Designing a minibinder against phage protein Gp77

The target is the Gp77 phage protein from Bifidobacterium magnum.

Target sequence: MSTRDIIAERDNGCCVRCGKYCIGQTASIHHRKRRSQANKRERDQPQNLVLLCGTGTTGCHGWAHANVADAQTMGYLLHSWEDPAARPVYTKDGWKQPLEDGTYKTIN

Starting binder sequence: NSVMAGMSPKAKRAYLQRESDKMMKHRKEMIKLHLADVASGEISLATYNQYADEADEEWQQMIELLESTGGMKKLAKFLKKELKKLKKARKKLN

Modelled complex:
């Protein structure tokens, strides 16, 4: 099962920010920590990836890059030194911690 | 910043100290990994410089945050000196 398939299944094909179903639509498997600043182990692990609608300039993916401080607060973007496995993501269903097995842990 | 909203001044200083320590440790690790990738041909020196520029910008943002936070001027000055050392070392590669 590919990494893309794992993320699509975990997120039910829905953008983590807005909740809209986006399979067959313009959508991105978004790297929370930039590929350039992630080591090879973490770069493409499920903890570093979220489904966002749009492209780098449109939709919630574009929103994250246009609203860096807010996106960092919500966990859609991470500083280079942050550990994706220790930073939750704010989803439509509340705060979730992505896990190595490709699932979420609910955070309260 | 919003993460520090509601923190006491002491809590803000402790938080920024920890974040700065993580940033310094991570930078050292990524330099090692990126230089290995240059040596193997996996990335070019031009790509290495692009990645280093991105990291330098993030480092500069931390310095500015420290300068605007009470009681963090010594750490900000230390990070400025370390950034200069990193830039000098990179210039030798080019």

All structures here are computer models of target and binder together, and the outcomes drawn from them are predictions, not measurements.

Trial 1. M62, in the binder's second helix, rests against target W81. What does M62G do to the starting design, our first incumbent? Result: computed binding goes down. Glycine makes no lasting target contact, and binder E54 loses its hydrogen bond to target Q37. The large tryptophan ring probably benefits from the nonpolar cover that methionine provides.

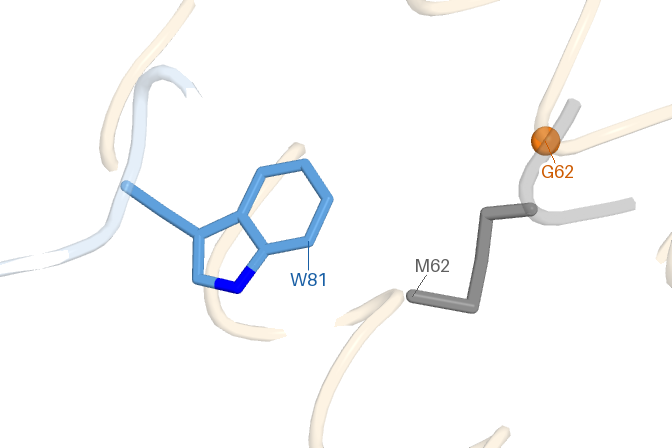
M62G beside target W81, with the old side chain gray, the new one orange and target residues blue. Here and below, any dashes link polar atoms that lie close in one sampled model; the text goes by what most predictions agree on, which may be fewer bonds.

Trial 2. Binder N1 has no steady partner, and A55 in the second helix only grazes target Q37. How does N1S/A55F fare? Result: it ranks higher and becomes the incumbent. F55 lies against target Q37 and S80. Binder E29 gains a hydrogen bond to target N39 and binder L33 meets target K40, while binder Y51 and E54 lose their bonds to Q37. Since S1 stays unengaged, the ring filling a gap is the likelier cause, though neither edit is tested alone.

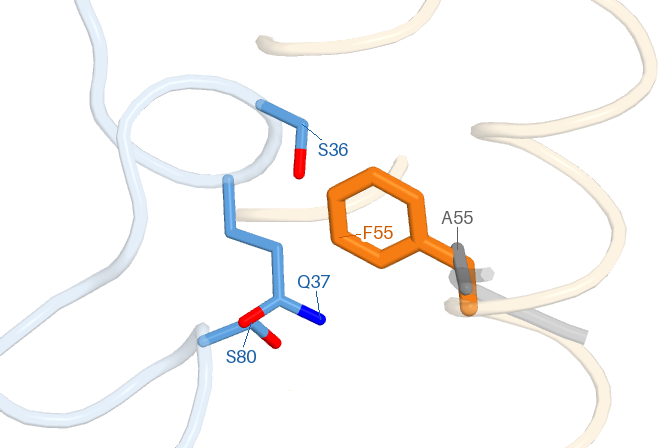
A55F with target S36, Q37 and S80.

Trial 3. Binder H26, in the first helix, hydrogen-bonds to the target backbone at Q37 and S80 and touches S80 and W81. Binder F55 covers Q37 and S80. What follows from H26Y/F55H? Result: the pair is predicted to weaken binding. Y26 keeps the packing and the Q37 bond, trading the S80 bond for one to target E42. H55 bonds to the target S36 backbone and still touches Q37, but leaves S80. Losing the larger, nonpolar ring at 55 may be the cost.

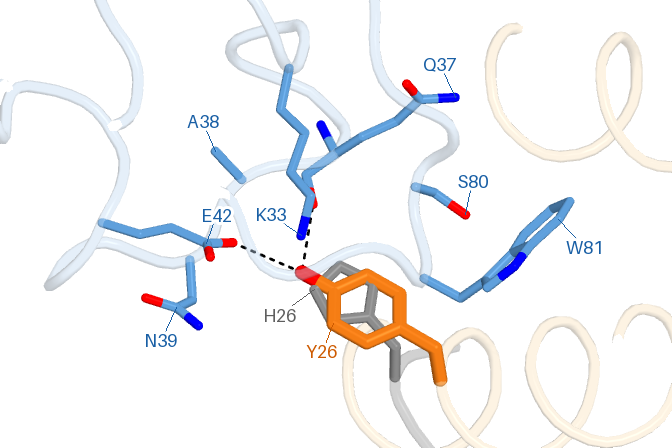
H26Y with target Q37, N39, E42, S80 and W81.

Trial 4. Binder E54, in the second helix, forms a salt bridge with target R34 and a hydrogen bond with S36. What happens with E54W? Result: the design ranks lower. Tryptophan leans on both residues but makes neither polar interaction, suggesting that bulk is a poor substitute for a negative charge beside this arginine.

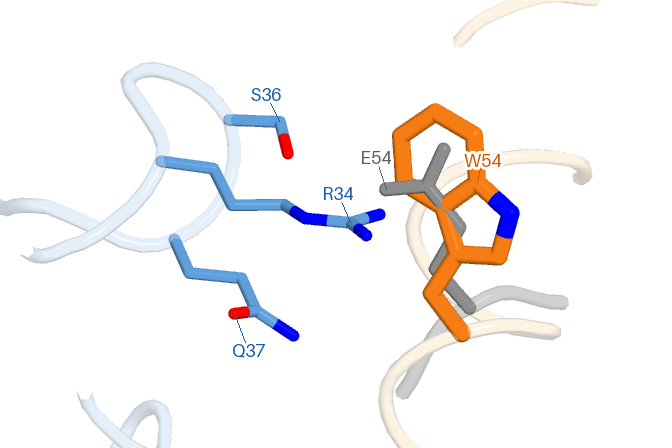
E54W with target R34, S36 and Q37.

Trial 5. Binder M30, in the first helix, lies along target Q37, A38 and N39, while binder E54 engages R34 and S36. How does M30V/E54T compare? Result: it is predicted to destabilize the complex. The shorter V30 loses steady contact. T54 hydrogen-bonds to target S36 and Q37 and touches R34, but cannot form a salt bridge. Lost reach, lost charge or both could be responsible.

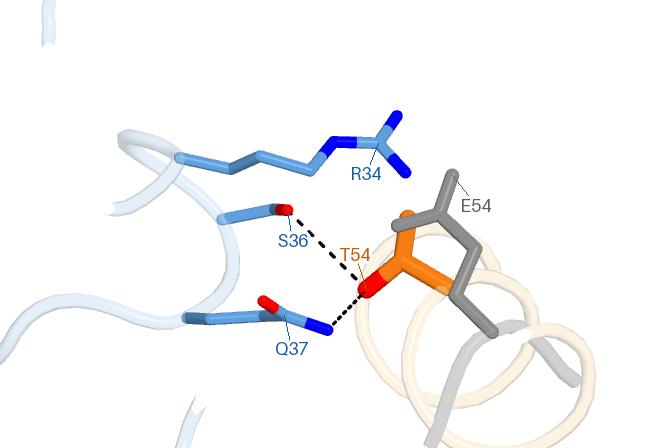
E54T with target R34, S36 and Q37.

Trial 6. Binder Y51 sits against target S36, one helical turn from binder E54 and its bridge to R34. What does Y51K/E54W do? Result: computed binding goes down sharply, and the binder cannot be placed reliably. The drop exceeds that of E54W alone, so K51 appears to add harm, perhaps by bringing positive charge near target R34.

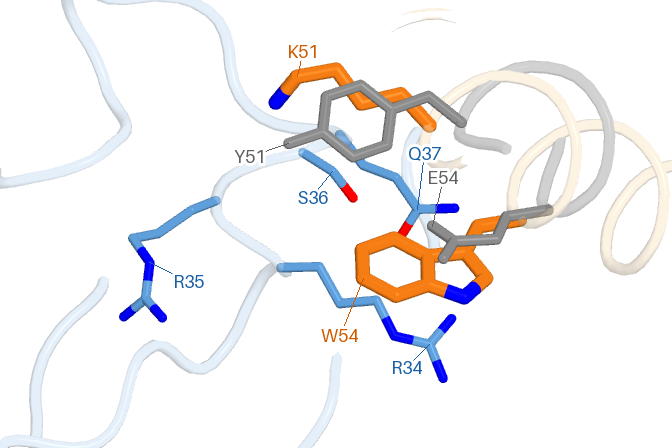
Y51K/E54W with target R34, R35, S36 and Q37.

Trial 7. Binder L33, in the first helix, touches target K40. Binder E58, in the second, hydrogen-bonds to the side chain and backbone of target S80 and nestles against S80 and W81. Where does L33M/E58D rank? Result: lower than the incumbent. M33 still touches K40, and D58 keeps its partners while adding target H79. However, binder E19 loses a hydrogen bond to W81, and binder K22 stops touching that ring. The shorter acid may shift how the binder sits.

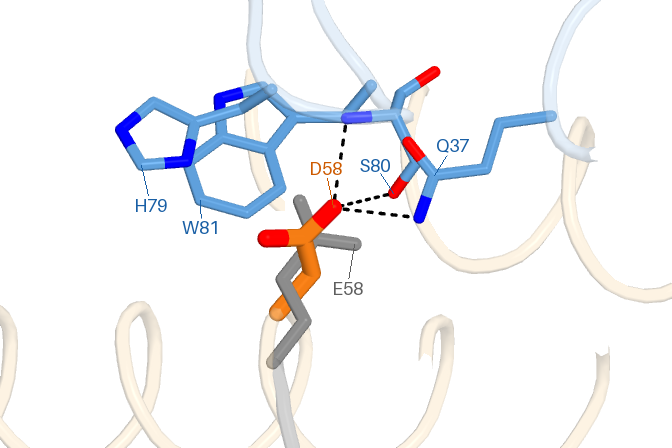
E58D with target Q37, H79, S80 and W81.

Trial 8. Binder S2 brushes target T73, and binder E42, in the loop after the first helix, forms a salt bridge with target K40. What is the effect of S2D/E42H? Result: the edits are predicted to diminish binding. Neither new residue holds a target contact, and binder D37 also loses its bridge to K40. Stripping that lysine of both acidic partners is the likely cause.

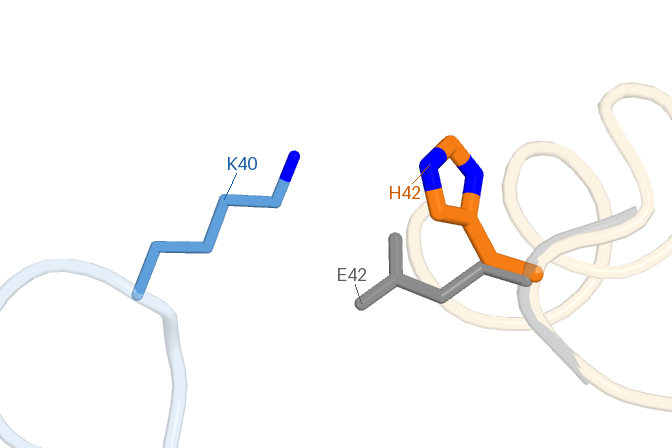
Binder edit E42H with target K40.

Trial 9. Binder E58 bonds to target S80 and touches W81. What happens with E58S, which offers a small hydroxyl side chain? Result: the design ranks far lower, with no dependable model of its contacts. Serine probably lacks the reach and charge to hold S80 as glutamate does.

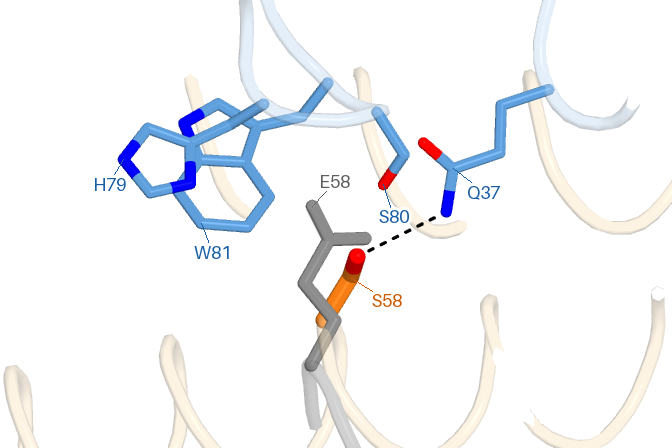
E58S with target Q37, H79, S80 and W81.

Trial 10. Binder M23, in the first helix, rests on target W81, as does binder E58 while bonding to S80. How does M23Y/E58K fare? Result: it is predicted to weaken binding greatly, and the binder's placement becomes uncertain. Given E58S, losing the acid could be explanation enough, so the effect of Y23 remains unknown.

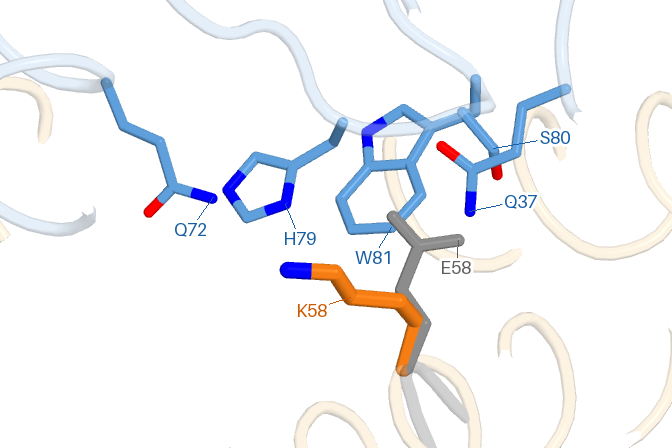
E58K laid onto the earlier design's pose, with target Q37, H79, S80 and W81.

Trial 11. Binder E29, in the first helix, touches and hydrogen-bonds to target N39, and binder F55 covers Q37 and S80. What does E29A/F55G bring? Result: a large fall in computed binding. Neither small replacement maintains contact with the target. Both losses may matter, and glycine may also loosen the second helix.

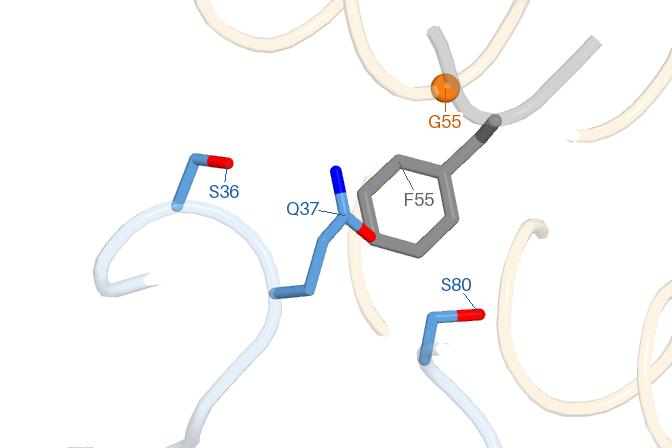
F55G with target S36, Q37 and S80.

Trial 12. Binder E58 reaches target S80 and W81 from within a helix. What follows from E58P? Result: the edit is predicted to destabilize the complex severely, and no trustworthy arrangement emerges. Proline removes the carboxylate and tends to disrupt helices, either of which could explain this.

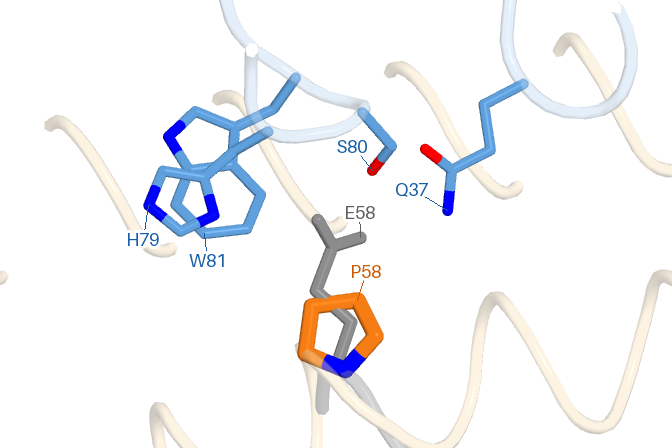
E58P laid onto the earlier design's pose, with target Q37, H79, S80 and W81.

Trial 13. Binder E58 bonds to target S80 as an acid. How does E58N, a neutral amide, compare? Result: it ranks far lower, leaving the contacts too uncertain to read. Aspartate is about the same size and costs less in trial 7, albeit alongside L33M, which suggests that the negative charge matters.

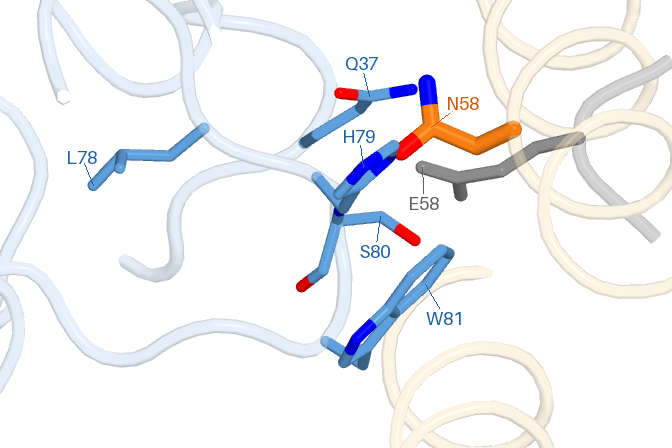
E58N with target Q37, L78, H79, S80 and W81.

Trial 14. Binder L33 lays a nonpolar side chain against target K40. What does L33E do? Result: it is predicted to strengthen binding and joins the incumbent. E33 touches target N39 and K40, hydrogen-bonds to the K40 backbone and forms a salt bridge with R43. Glutamate seems to suit this basic loop by keeping the packing while adding polar interactions unavailable to leucine or methionine.

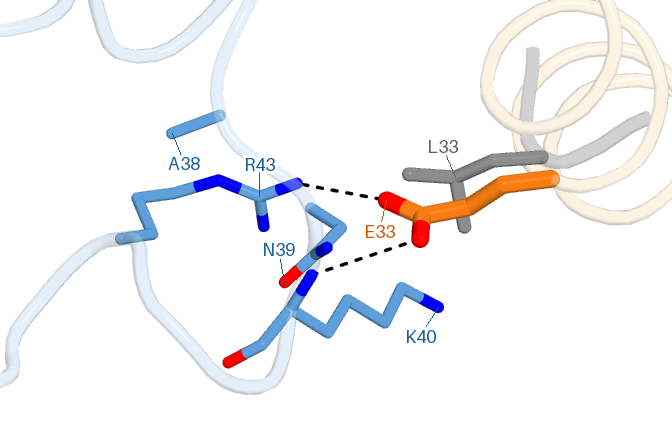
L33E with target A38, N39, K40 and R43.

Trial 15. Binder E19, in the first helix, touches and hydrogen-bonds to target W81. What happens with E19S? Result: computed binding is essentially unchanged, and the incumbent stays. S19 touches the ring without bonding to it, and binder H26 loses its W81 contact. The hydrogen bond apparently contributes little.

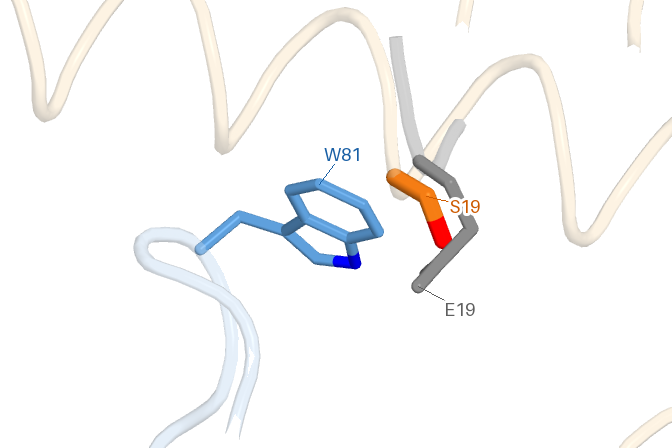
E19S with target W81.

Trial 16. Binder H26 bonds to the target backbone at Q37 and S80, and binder E54 engages R34 and S36. How does H26Y/E54D fare? Result: the pair is predicted to boost binding, and both edits are carried forward. Y26 bonds to the Q37 and N39 backbone and to target E42 while resting on S80 and W81. D54 keeps the salt bridge and hydrogen bond and now packs against both partners, although binder M30 leaves target Q37 and A38. Either edit could supply the gain. Unlike in trial 3, Y26 has F55 alongside it.

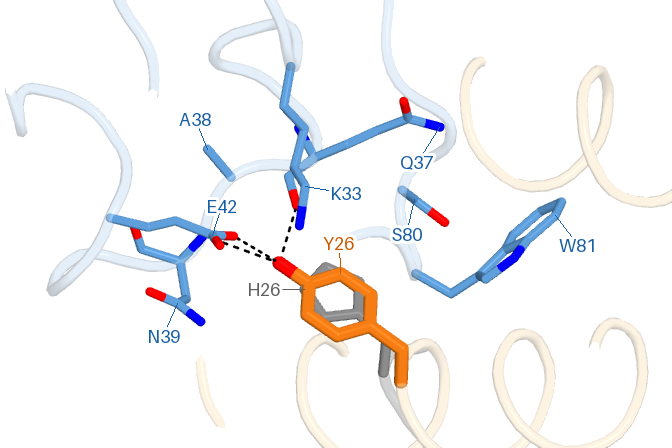
H26Y among target Q37, N39, E42, S80 and W81.

Trial 17. Binder S2 now hydrogen-bonds to target T73, and binder Y51 leans on S36. Where does S2H/Y51S rank? Result: about level with the incumbent, which is kept. H2 bonds to target D70 and touches T73, while S51 touches S36 and bonds to its backbone. Both positions may be tolerant, or the two effects may cancel.

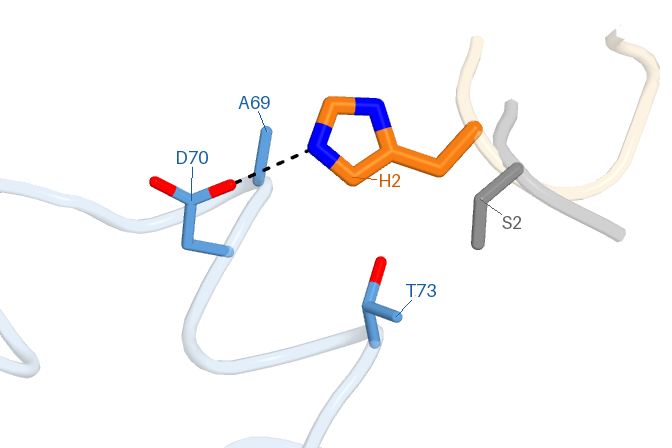
S2H with target A69, D70 and T73.

Trial 18. Binder D37, in the first helix, forms a salt bridge with target K40, and binder F55 covers target Q37 and S80. What does D37Q/F55A do? Result: computed binding goes down steeply. The new glutamine only skims K40, and A55 scarcely reaches target Q37. Binder E33 also loses its bridge to R43, and binder E58 a hydrogen bond to target Q37. Lost charge and lost packing plausibly both contribute.

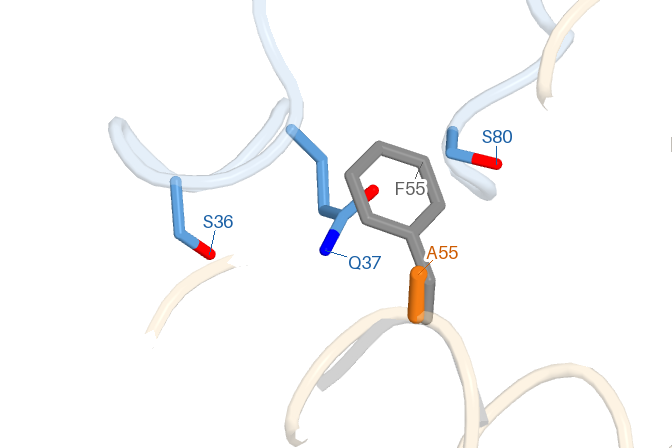
F55A with target S36, Q37 and S80.

Trial 19. In the current incumbent, binder E58 bonds to target Q37 as well as S80. How does E58N fare in this setting? Result: it ranks far lower. N58 keeps the S80 bonds and the packing on S80 and W81, but loses the Q37 bond. Binder S2 also loses its bond to T73, and binder K22 its contact with W81. These changes hardly explain so large a drop, which again points toward the missing charge.

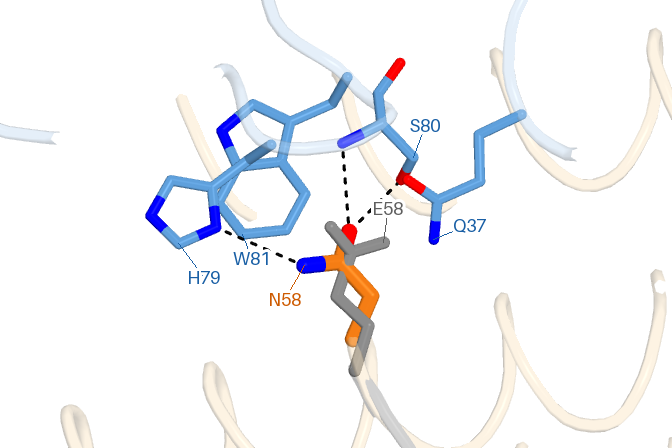
E58N with target Q37, H79, S80 and W81.

The best design is the incumbent from trial 16, carrying N1S/H26Y/L33E/E54D/A55F. It ranks far higher than the start, and its interface is predicted with confidence.

Final binder sequence: SSVMAGMSPKAKRAYLQRESDKMMKYRKEMIKEHLADVASGEISLATYNQYADDFDEEWQQMIELLESTGGMKKLAKFLKKELKKLKKARKKLN

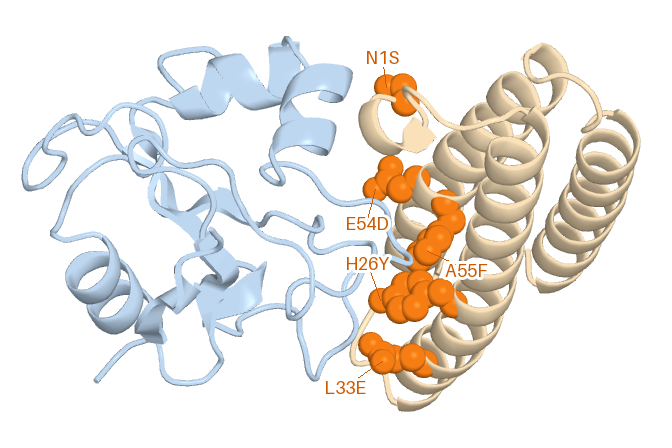
The whole final complex, with the target pale blue, the binder pale orange and side chains that differ from the start as orange spheres.

The predictions favor a binder that presents acids to the target's basic loop: glutamate at binder position 33 for target R43 and the K40 backbone, binder D37 and E42 for target K40, and aspartate or glutamate at 54 for target R34. Their clearest preference is for glutamate at binder position 58, facing target S80, since every variant that replaces it ranks lower.

They also favor aromatic rings spanning target Q37 and S80, namely binder F55 and, alongside it, Y26, though the evidence for both comes from paired edits. Binder M62 covers target W81 together with K22 and M23, and the long M30 reaches target N39. Binder position 19, and possibly 2 and 51, leave room for variation.

The changes the predictions disfavor are neutralizing or reversing the charge at 58, removing the acids facing target R34 and K40, shrinking the side chains at 55 and 62, and probably placing a positive charge at 51.